Q: The target is a DUF2795 domain-containing protein.

Target sequence: MGVRPPSSGDDDDPESVEFGIAAVDAHLRTADLSFPATKDDVAAELGHERIPYDVHGNDVALGEMLDEVQAREFRSRQQLLNELHQPFEEYRQEHSGGMFQQVRSMLPF

Starting nanobody: EVQLVESGGRLVRTGGSLRLSCAASGRTFGIDYIGWFRQAPGKEREVVAAIEWSGGSTWHADFVKGRFTISRDNAKNTVYLQMNSLKPEDTAVYYCAALIANLETYRITIYWGQGTQVTVSS

Predicted structure:
């Protein structure tokens, strides 16, 4: 078996991965959740998902970020994402570190 | 767009040394990390070492245990992997990659080089 680059020439778009609320949005698109949803509904479905929050590969459980949200119910996916924005930004700033983490869930291979 | 070109891969004997080079060009501003990765036949790609572009801090995987050292030549936009005490299990295609985070879109873009073959003979 030959070794080849991870991307092929016909797909010129560079590879990318989501972090922060973009990664949460990716999980929500595949989740079995109906809105309006309670915080408890969201936590039961997605609370254990590890969400990368920076370029270093650090992650946090979505449930921990949900604990920082004041709202108890969300009328839409967009409202949930809006409410999570500040918790994720605060967490990233408080936990910014220079140490590279080898987190495979953040890299596509 | 960032372009990366690896060089330096070749056949070496067990116990030998080799230095790989990764030359970065194009839009290199905003690179957060340059990393060395490897993929052996039949195995998944794994990260070997990484260097923070602006701060110069480094990280090395445990399986290289001080045998490999990542470094950067600031004047040439070039990152190196010094490989000492090579073993047959180090045989792989070695890739460099640039990681660039966008804090407006919450995406990390990964630009891969073409790879350079390292073969360590018994």
């Amino acid at each position: 078996m030959g070794v080849r680059p991870p991307s092929s020439g016909d797909d010129d778009d560079p590879e990318s991965v989501e972090f922060g609320i973009a990664a949460v949005d990716a999980h929500l698109r595949t989740a079995d959740l109906s809105f309006p949803a309670t915080k408890d509904d969201v936590a039961a479905e997605l609370g254990h998902e590890r969400i990368p929050y920076d370029v270093h590969g650090n992650d946090v459980a979505l449930g921990e970020m949900l604990d920082e949200v004041q709202a108890r119910e969300f009328r839409s996916r967009q409202q949930l994402l809006n409410e999570l924005h500040q918790p994720f930004e605060e967490y990233r700033q408080e936990h910014s570190g220079g140490m590279f983490q080898q987190v495979r869930s953040m890299l596509p291979f | 767009e960032v372009q990366l070109v690896e060089s330096g891969g070749r056949l070496v004997r067990t116990g030998g040394s080799l230095r790989l080079s990764c030359a970065a060009s194009g839009r290199t501003f905003g690179i957060d990390y340059i990393g060395w990765f490897r993929q052996a036949p039949g195995k998944e790609r794994e990260v070997v070492a990484a260097i923070e572009w602006s701060g110069g801090s480094t990280w090395h995987a445990d399986f290289v245990k001080g045998r490999f050292t990542i470094s950067r030549d600031n004047a040439k936009n070039t990152v190196y992997l010094q490989m000492n005490s090579l073993k047959p299990e180090d045989t792989a295609v070695y890739y460099c990659a640039a990681l660039i985070a966008n804090l407006e879109t919450y995406r990390i873009t990964i630009y891969w080089g073409q790879g350079t073959q390292v073969t360590v003979s018994s």

A: Nothing here is measured in a lab; both the structures and the effect of each change are computer predictions.

Q: What does Y106G+I108V do to the nanobody?

A: Both positions are in CDR3. Y106 pairs its backbone with target F19, touches I21, and hydrogen-bonds to H85 and E89. I108 pairs its backbone with target V17 and lies against F19, V55 and M106. Computed binding goes down sharply, and no reliable pose emerges. Glycine removes the ring and loosens the backbone, a plausible cost, though the two changes are not separated. The starting design remains the parent, the best design so far, on which each variant is built.

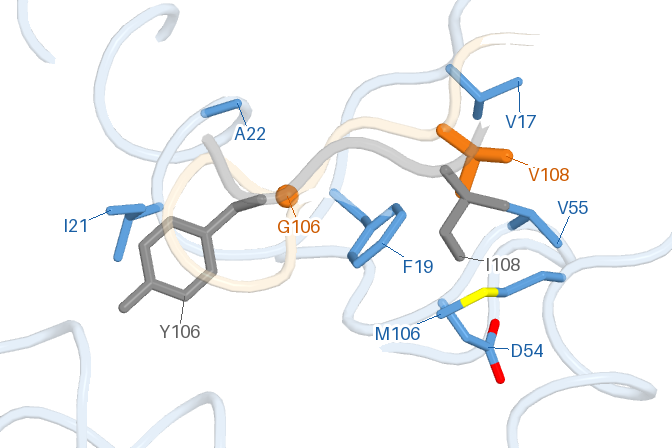
I108V and Y106G, with old side chains gray, new ones orange, and target residues including V17, F19 and I21 blue. The close-ups each come from a single predicted structure, whose polar contacts are dashed; a bond that most other predictions lack is treated as absent in the text.

Q: How about A50I+I108Y+I110N?

A: Besides I108, this alters A50 in CDR2, which touches target F100, and I110 in CDR3, which pairs its backbone with target E15 and touches P108. The variant scores far below the parent and cannot be placed with confidence. Larger side chains at 50 and 108 may crowd the interface, while asparagine gives up hydrophobic surface.

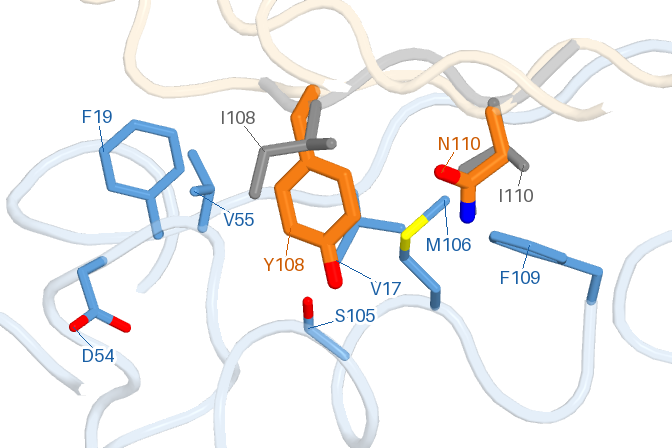
I108Y and I110N near target V17, F19, V55 and M106.

Q: And N102L+Y106W+I110N?

A: N102 in CDR3 only grazes target F19, while Y106 reaches target H85 and E89, and I110 meets target P108. Predicted affinity falls. L102 still only grazes, and N110 keeps the old contacts. W106 retains the backbone pairing and spreads onto target G20, A22 and F88, but loses the hydrogen bonds to H85 and E89. The broader ring may not repay that loss, although polar N110 could also contribute.

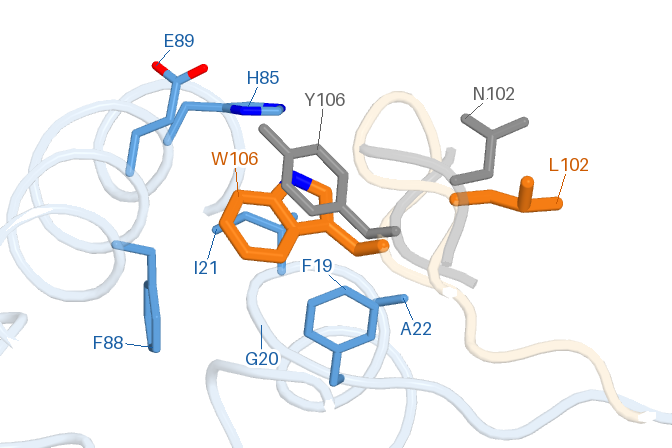
Y106W and N102L with target F19, A22, H85, F88 and E89.

Q: What happens with L103D+Y106G?

A: L103 in CDR3 rests on target F19 and R92, and Y106 also covers that phenylalanine. The pair is predicted to destabilize the complex greatly, leaving no trustworthy arrangement. Both changes strip nonpolar surface from around target F19, which may be the cause.

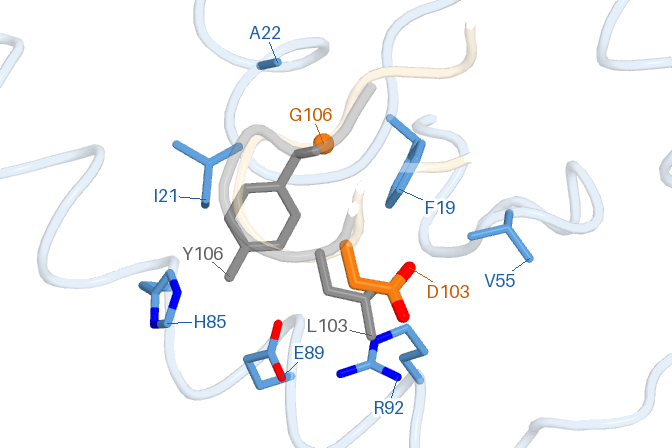
Y106G and L103D beside target F19, H85, E89 and R92.

Q: What about R107G+Y111F?

A: In CDR3, R107 forms a salt bridge with target E18, and Y111 leans on target P14. Computed binding drops steeply, and the new contacts are uncertain. Phenylalanine keeps the ring, so glycine is the likelier culprit: it adds flexibility between two residues that pair with the target's backbone.

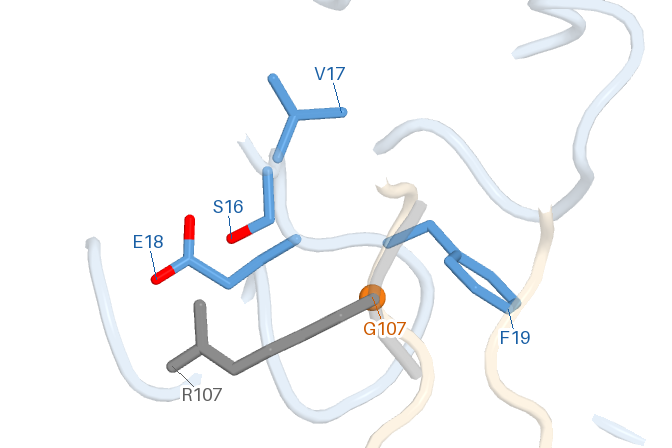
R107G laid onto the parent's pose, with target S16, V17, E18 and F19.

Q: How does D32M+A50M fare?

A: D32 in CDR1 touches target V55, and A50 touches target F100. This variant scores below the parent. Each methionine keeps its predecessor's partner, but binder Y33 trades target V55 for V103, and the framework gains contacts with target P5 and R104. The extra bulk may disturb nearby packing, though the contacts give no clear explanation.

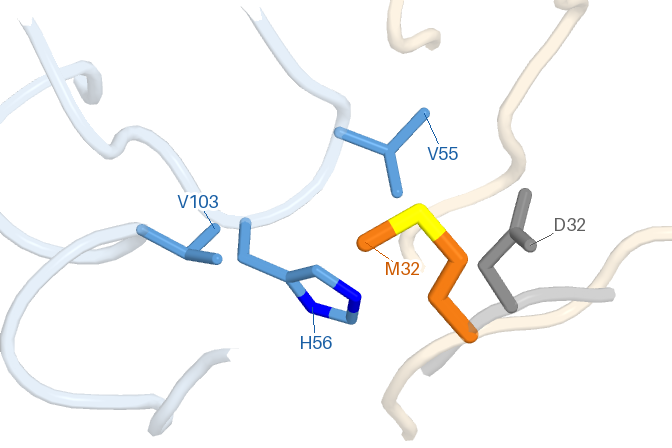
D32M with target V55, H56 and V103.

Q: What comes of Y33A+Y106Q+I108V?

A: Y33 in CDR1 lies against target V55 and F100 and hydrogen-bonds to H56, while Y106 and I108 pair with target F19 and V17. Predicted affinity falls a long way, with no dependable pose. Removing aromatic rings from two parts of the interface at once may cost too much packing.

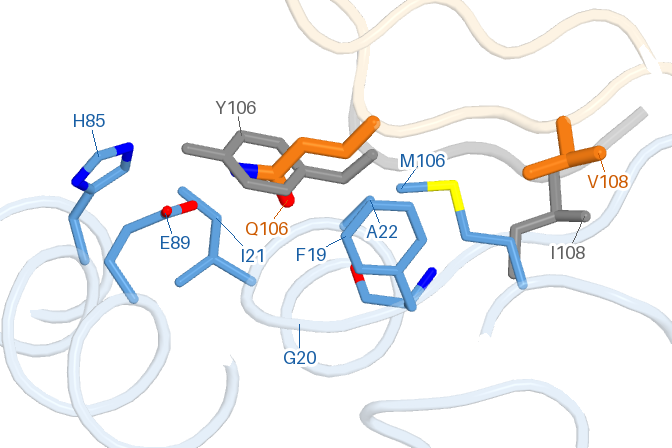
Y106Q and I108V near target F19, I21, H85, E89 and M106.

Q: And A101Y+R107W?

A: A101 in CDR3 sits against target V55, and R107 pairs its charge with target E18. Together the changes are predicted to diminish binding severely. The binder's placement is unresolved, so crowding by the large rings is only a guess.

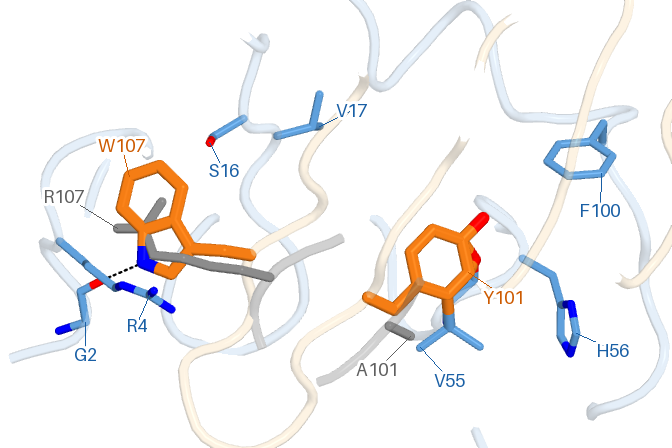
R107W and A101Y with target S16, V17, V55 and H56.

Q: What does W59F+I108Q do?

A: W59 in CDR2 contacts target F100 and Q102, and I108 sits among target V17, F19, V55 and M106. The result scores far below the parent, without a convincing pose. Polar glutamine probably suits that hydrophobic cluster poorly, and the smaller ring at 59 may add to the loss.

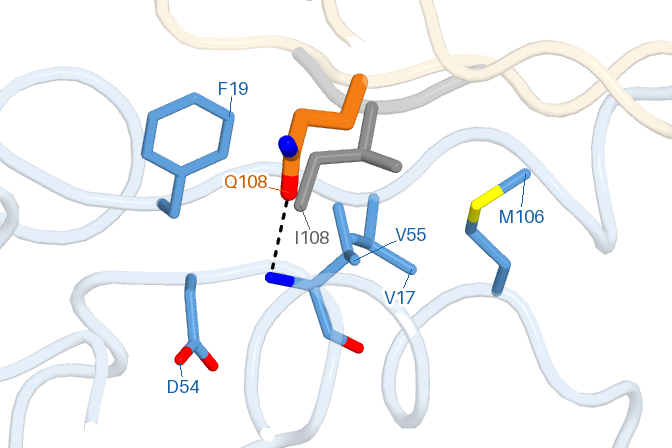
I108Q among target V17, F19, V55 and M106.

Q: How about R107Q+I110M?

A: R107 makes the salt bridge to target E18, and I110 lies along target E15 and against P108. Computed binding goes down heavily, and no contacts can be read reliably. Isoleucine branches next to the backbone and favors an extended strand, so replacing it while also removing the salt bridge may loosen the pairing.

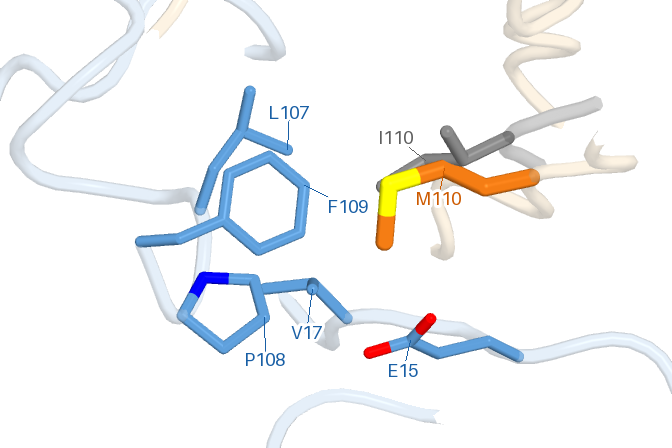
I110M beside target E15, V17 and P108.

Q: What is predicted for W59M+A101Y+I108A?

A: W59 rests on target F100 and Q102, while A101 and I108 both touch target V55. The combination is predicted to destabilize the complex greatly, and its geometry is left unclear. Alanine may leave a hollow at 108 as tyrosine crowds 101, but no single change can be blamed.

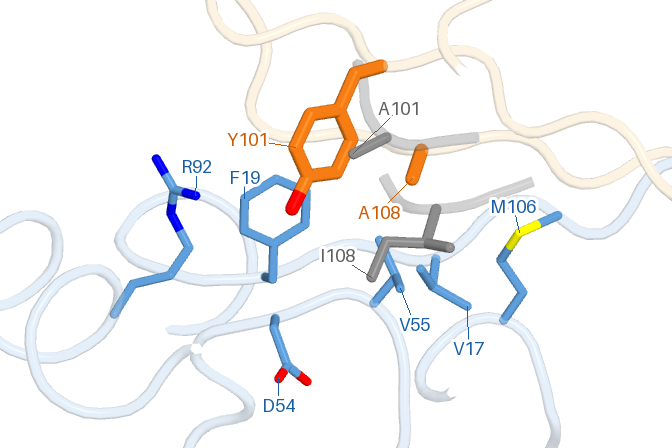
I108A and A101Y with target V17, F19, V55 and M106.

Q: And Y33A+S54I+I108V?

A: S54 in CDR2 has no consistent partner. Y33 touches target V55, H56 and F100, and I108 also reaches target V55. Predicted affinity falls sharply, with no settled pose. Both variants carrying Y33A fare badly, which suggests the ring matters, but both also carry I108V.

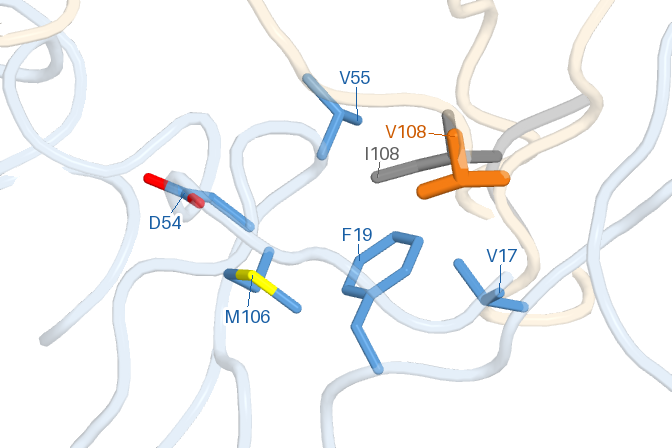
I108V near target V17, F19, V55 and M106.

Q: What happens with D32Y+I108W?

A: Both original residues touch target V55, I108 from within the hydrophobic cluster. Computed binding goes down. Y32 finds no steady partner, while W108 keeps the backbone pairing and hydrogen-bonds to the backbone of target V55 but loses M106. The binder shifts, pulling its Y33 and A50 off target F100. Tryptophan may fit only at the expense of packing elsewhere.

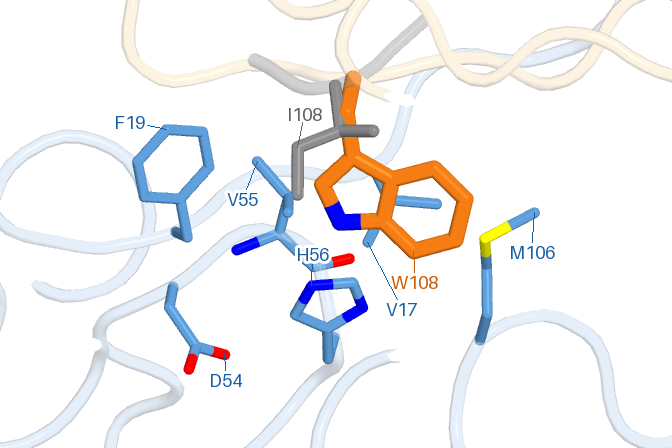
I108W with target V17, F19, V55 and M106.

Q: What about I100V+Y106Q+I108V?

A: I100 in CDR3 makes no lasting contact, whereas Y106 and I108 both lie against target F19. The variant scores far below the parent and yields no reliable structure of the complex. Trimming all three side chains may weaken the loop's shape or packing, but their roles cannot be separated.

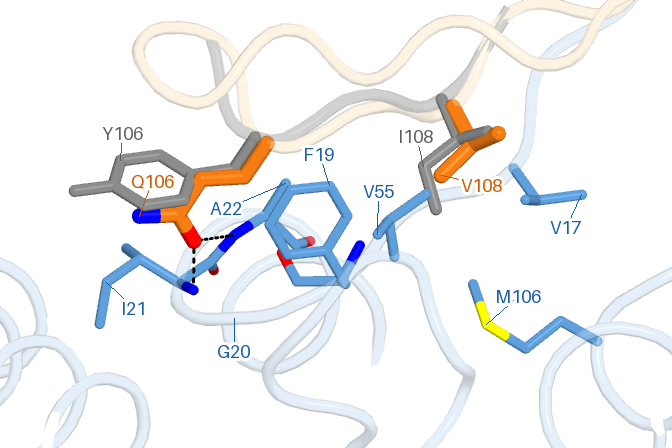
Y106Q and I108V beside target V17, F19, I21 and V55.

Q: How does L99F+L103D+I108V fare?

A: L99 in CDR3 only brushes target V55 and F100, L103 rests on target F19 and R92, and I108 fills the cluster by target V17. This set is predicted to boost binding, and it becomes the parent. In a shifted pose, F99 meets target F109, D103 forms a salt bridge with target R92, and V108 keeps target V17, F19 and V55. Binder E52 takes over from Y33 in hydrogen-bonding to target H56, and also touches target M99. L103D and I108V have each appeared in poor variants, so the new aromatic contact is a tempting explanation, but it is not isolated.

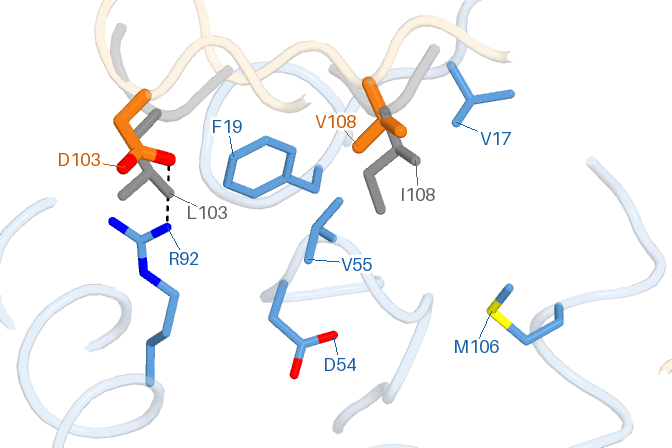
I108V and L103D with target V17, F19, V55 and R92.

Q: From that parent, what does D103L+R107I do?

A: D103 has its salt bridge to target R92, and R107 has one to target E18 plus a hydrogen bond to S16. Predicted affinity rises, so this variant is the new parent. L103 again covers target F19 and R92, I107 lies against target E18, and binder A101 gains target F19. Both salt bridges are gone. Exposed charge pairs often contribute little because water competes for them, so nonpolar packing and a strand-favoring isoleucine may be worth more here.

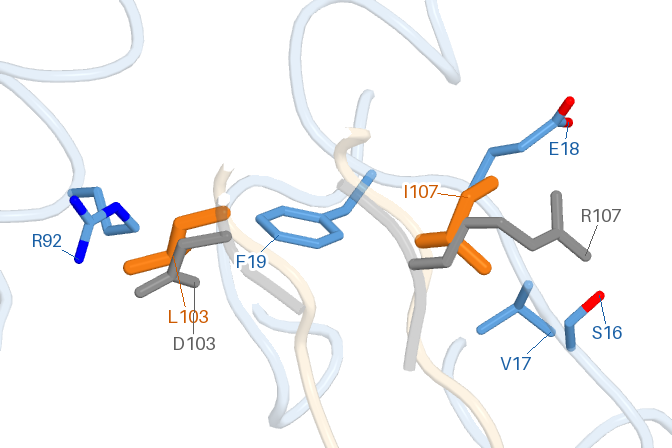
R107I and D103L near target S16, E18, F19 and R92.

Q: And I100V+L103D+I107R?

A: I100 still has no steady partner, L103 covers target F19 and R92, and I107 touches target E18. Computed binding goes down steeply. V100 makes no regular contact either, and both salt bridges return, but binder D32 and Y33 lose target V55. This supports a preference for the nonpolar pair at 103 and 107, though I100V may have its own cost.

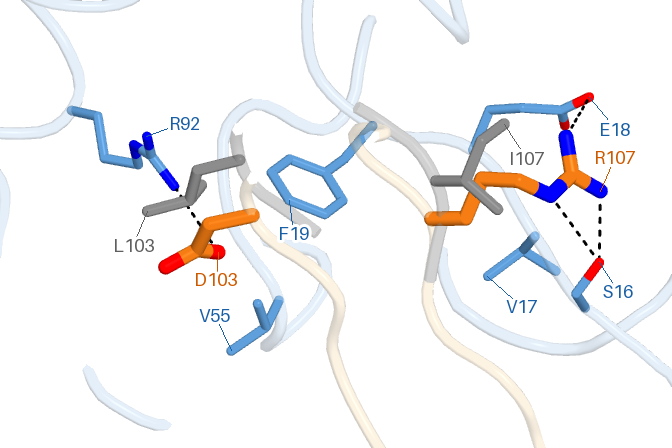
I107R and L103D with target S16, E18, F19 and R92.

Q: What comes of Y33F+L103D?

A: In the parent, Y33 touches target V55, H56 and F100, and L103 touches target F19 and R92. The pair is predicted to diminish binding greatly. The binder moves, so that F33 lies against target F100, V103, R104 and L107, and D103 meets target M99 with no salt bridge to R92. Losing the tyrosine hydroxyl, the leucine's packing, or both may unsettle the parent's arrangement.

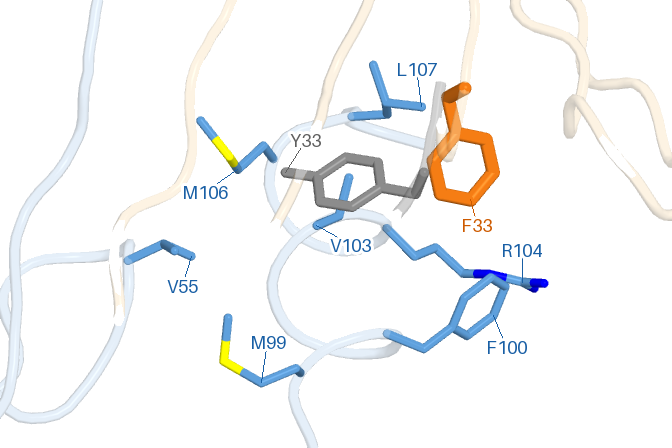
Y33F among target F100, V103, R104 and L107.

Q: What about Y33F+L103D+Y106Q?

A: This takes the same two changes and also replaces Y106, which contacts target F19, I21, H85 and E89. Predicted affinity is about level with the parent's, and the parent stays. The pose shifts, with F33 again toward target V103 and L107. D103 makes a backbone hydrogen bond with target H85 but sits near the like charge of E89. Q106 keeps the pairing with target F19 and hydrogen-bonds to E89 and the backbone of I21. Y106Q alone distinguishes this from the previous variant, so it accounts for the recovery in this setting, perhaps through those hydrogen bonds.

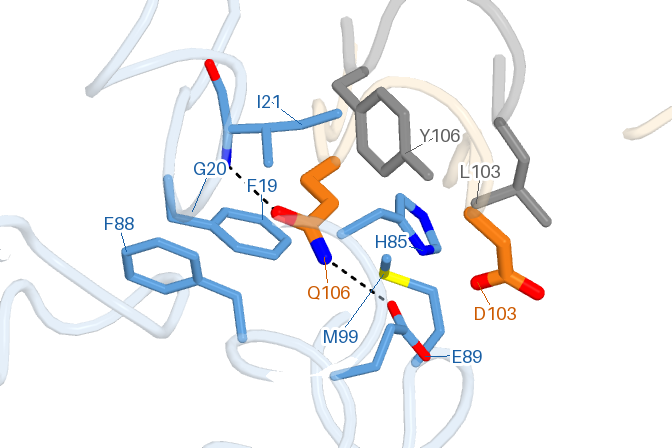
Y106Q and L103D beside target F19, I21, H85, E89 and M99.

Q: Which design is best overall?

A: The one carrying L99F+R107I+I108V relative to the start. It scores far above the starting nanobody, and its interface is predicted with moderate confidence.

Final sequence: EVQLVESGGRLVRTGGSLRLSCAASGRTFGIDYIGWFRQAPGKEREVVAAIEWSGGSTWHADFVKGRFTISRDNAKNTVYLQMNSLKPEDTAVYYCAAFIANLETYIVTIYWGQGTQVTVSS

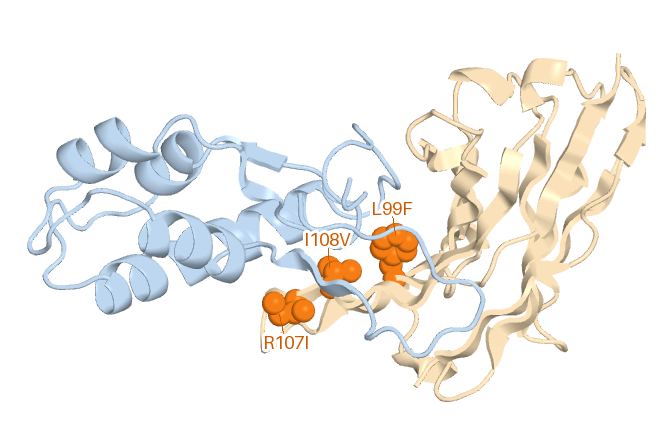
The whole final complex, with the target pale blue, the binder pale orange, and side chains that differ from the start as orange spheres.

Q: What does this target want from a binder?

A: The predictions favor an extended CDR3 whose positions 106, 108 and 110 pair backbones with target F19, V17 and E15. They favor branched hydrophobic residues along it: isoleucine at 107 and 110, and compact valine at 108. Leucine at 103 together with isoleucine at 107 does better than the salt-bridging pair. Position 106 suits a side chain that both packs and hydrogen-bonds near target H85 and E89, namely tyrosine, with glutamine holding up in only one combination.

Around that strand, the favored design has phenylalanine at 99, keeps Y33 and W59 against target F100, uses E52 to reach target H56, and stays small at 50 and 101. The predictions disfavor variants with glycine at 106 or 107, alanine at 33, bulk at 50 or 101, or an aromatic, polar or tiny residue at 108. Since these changes come in groups, each preference is an inference that may depend on its neighbors.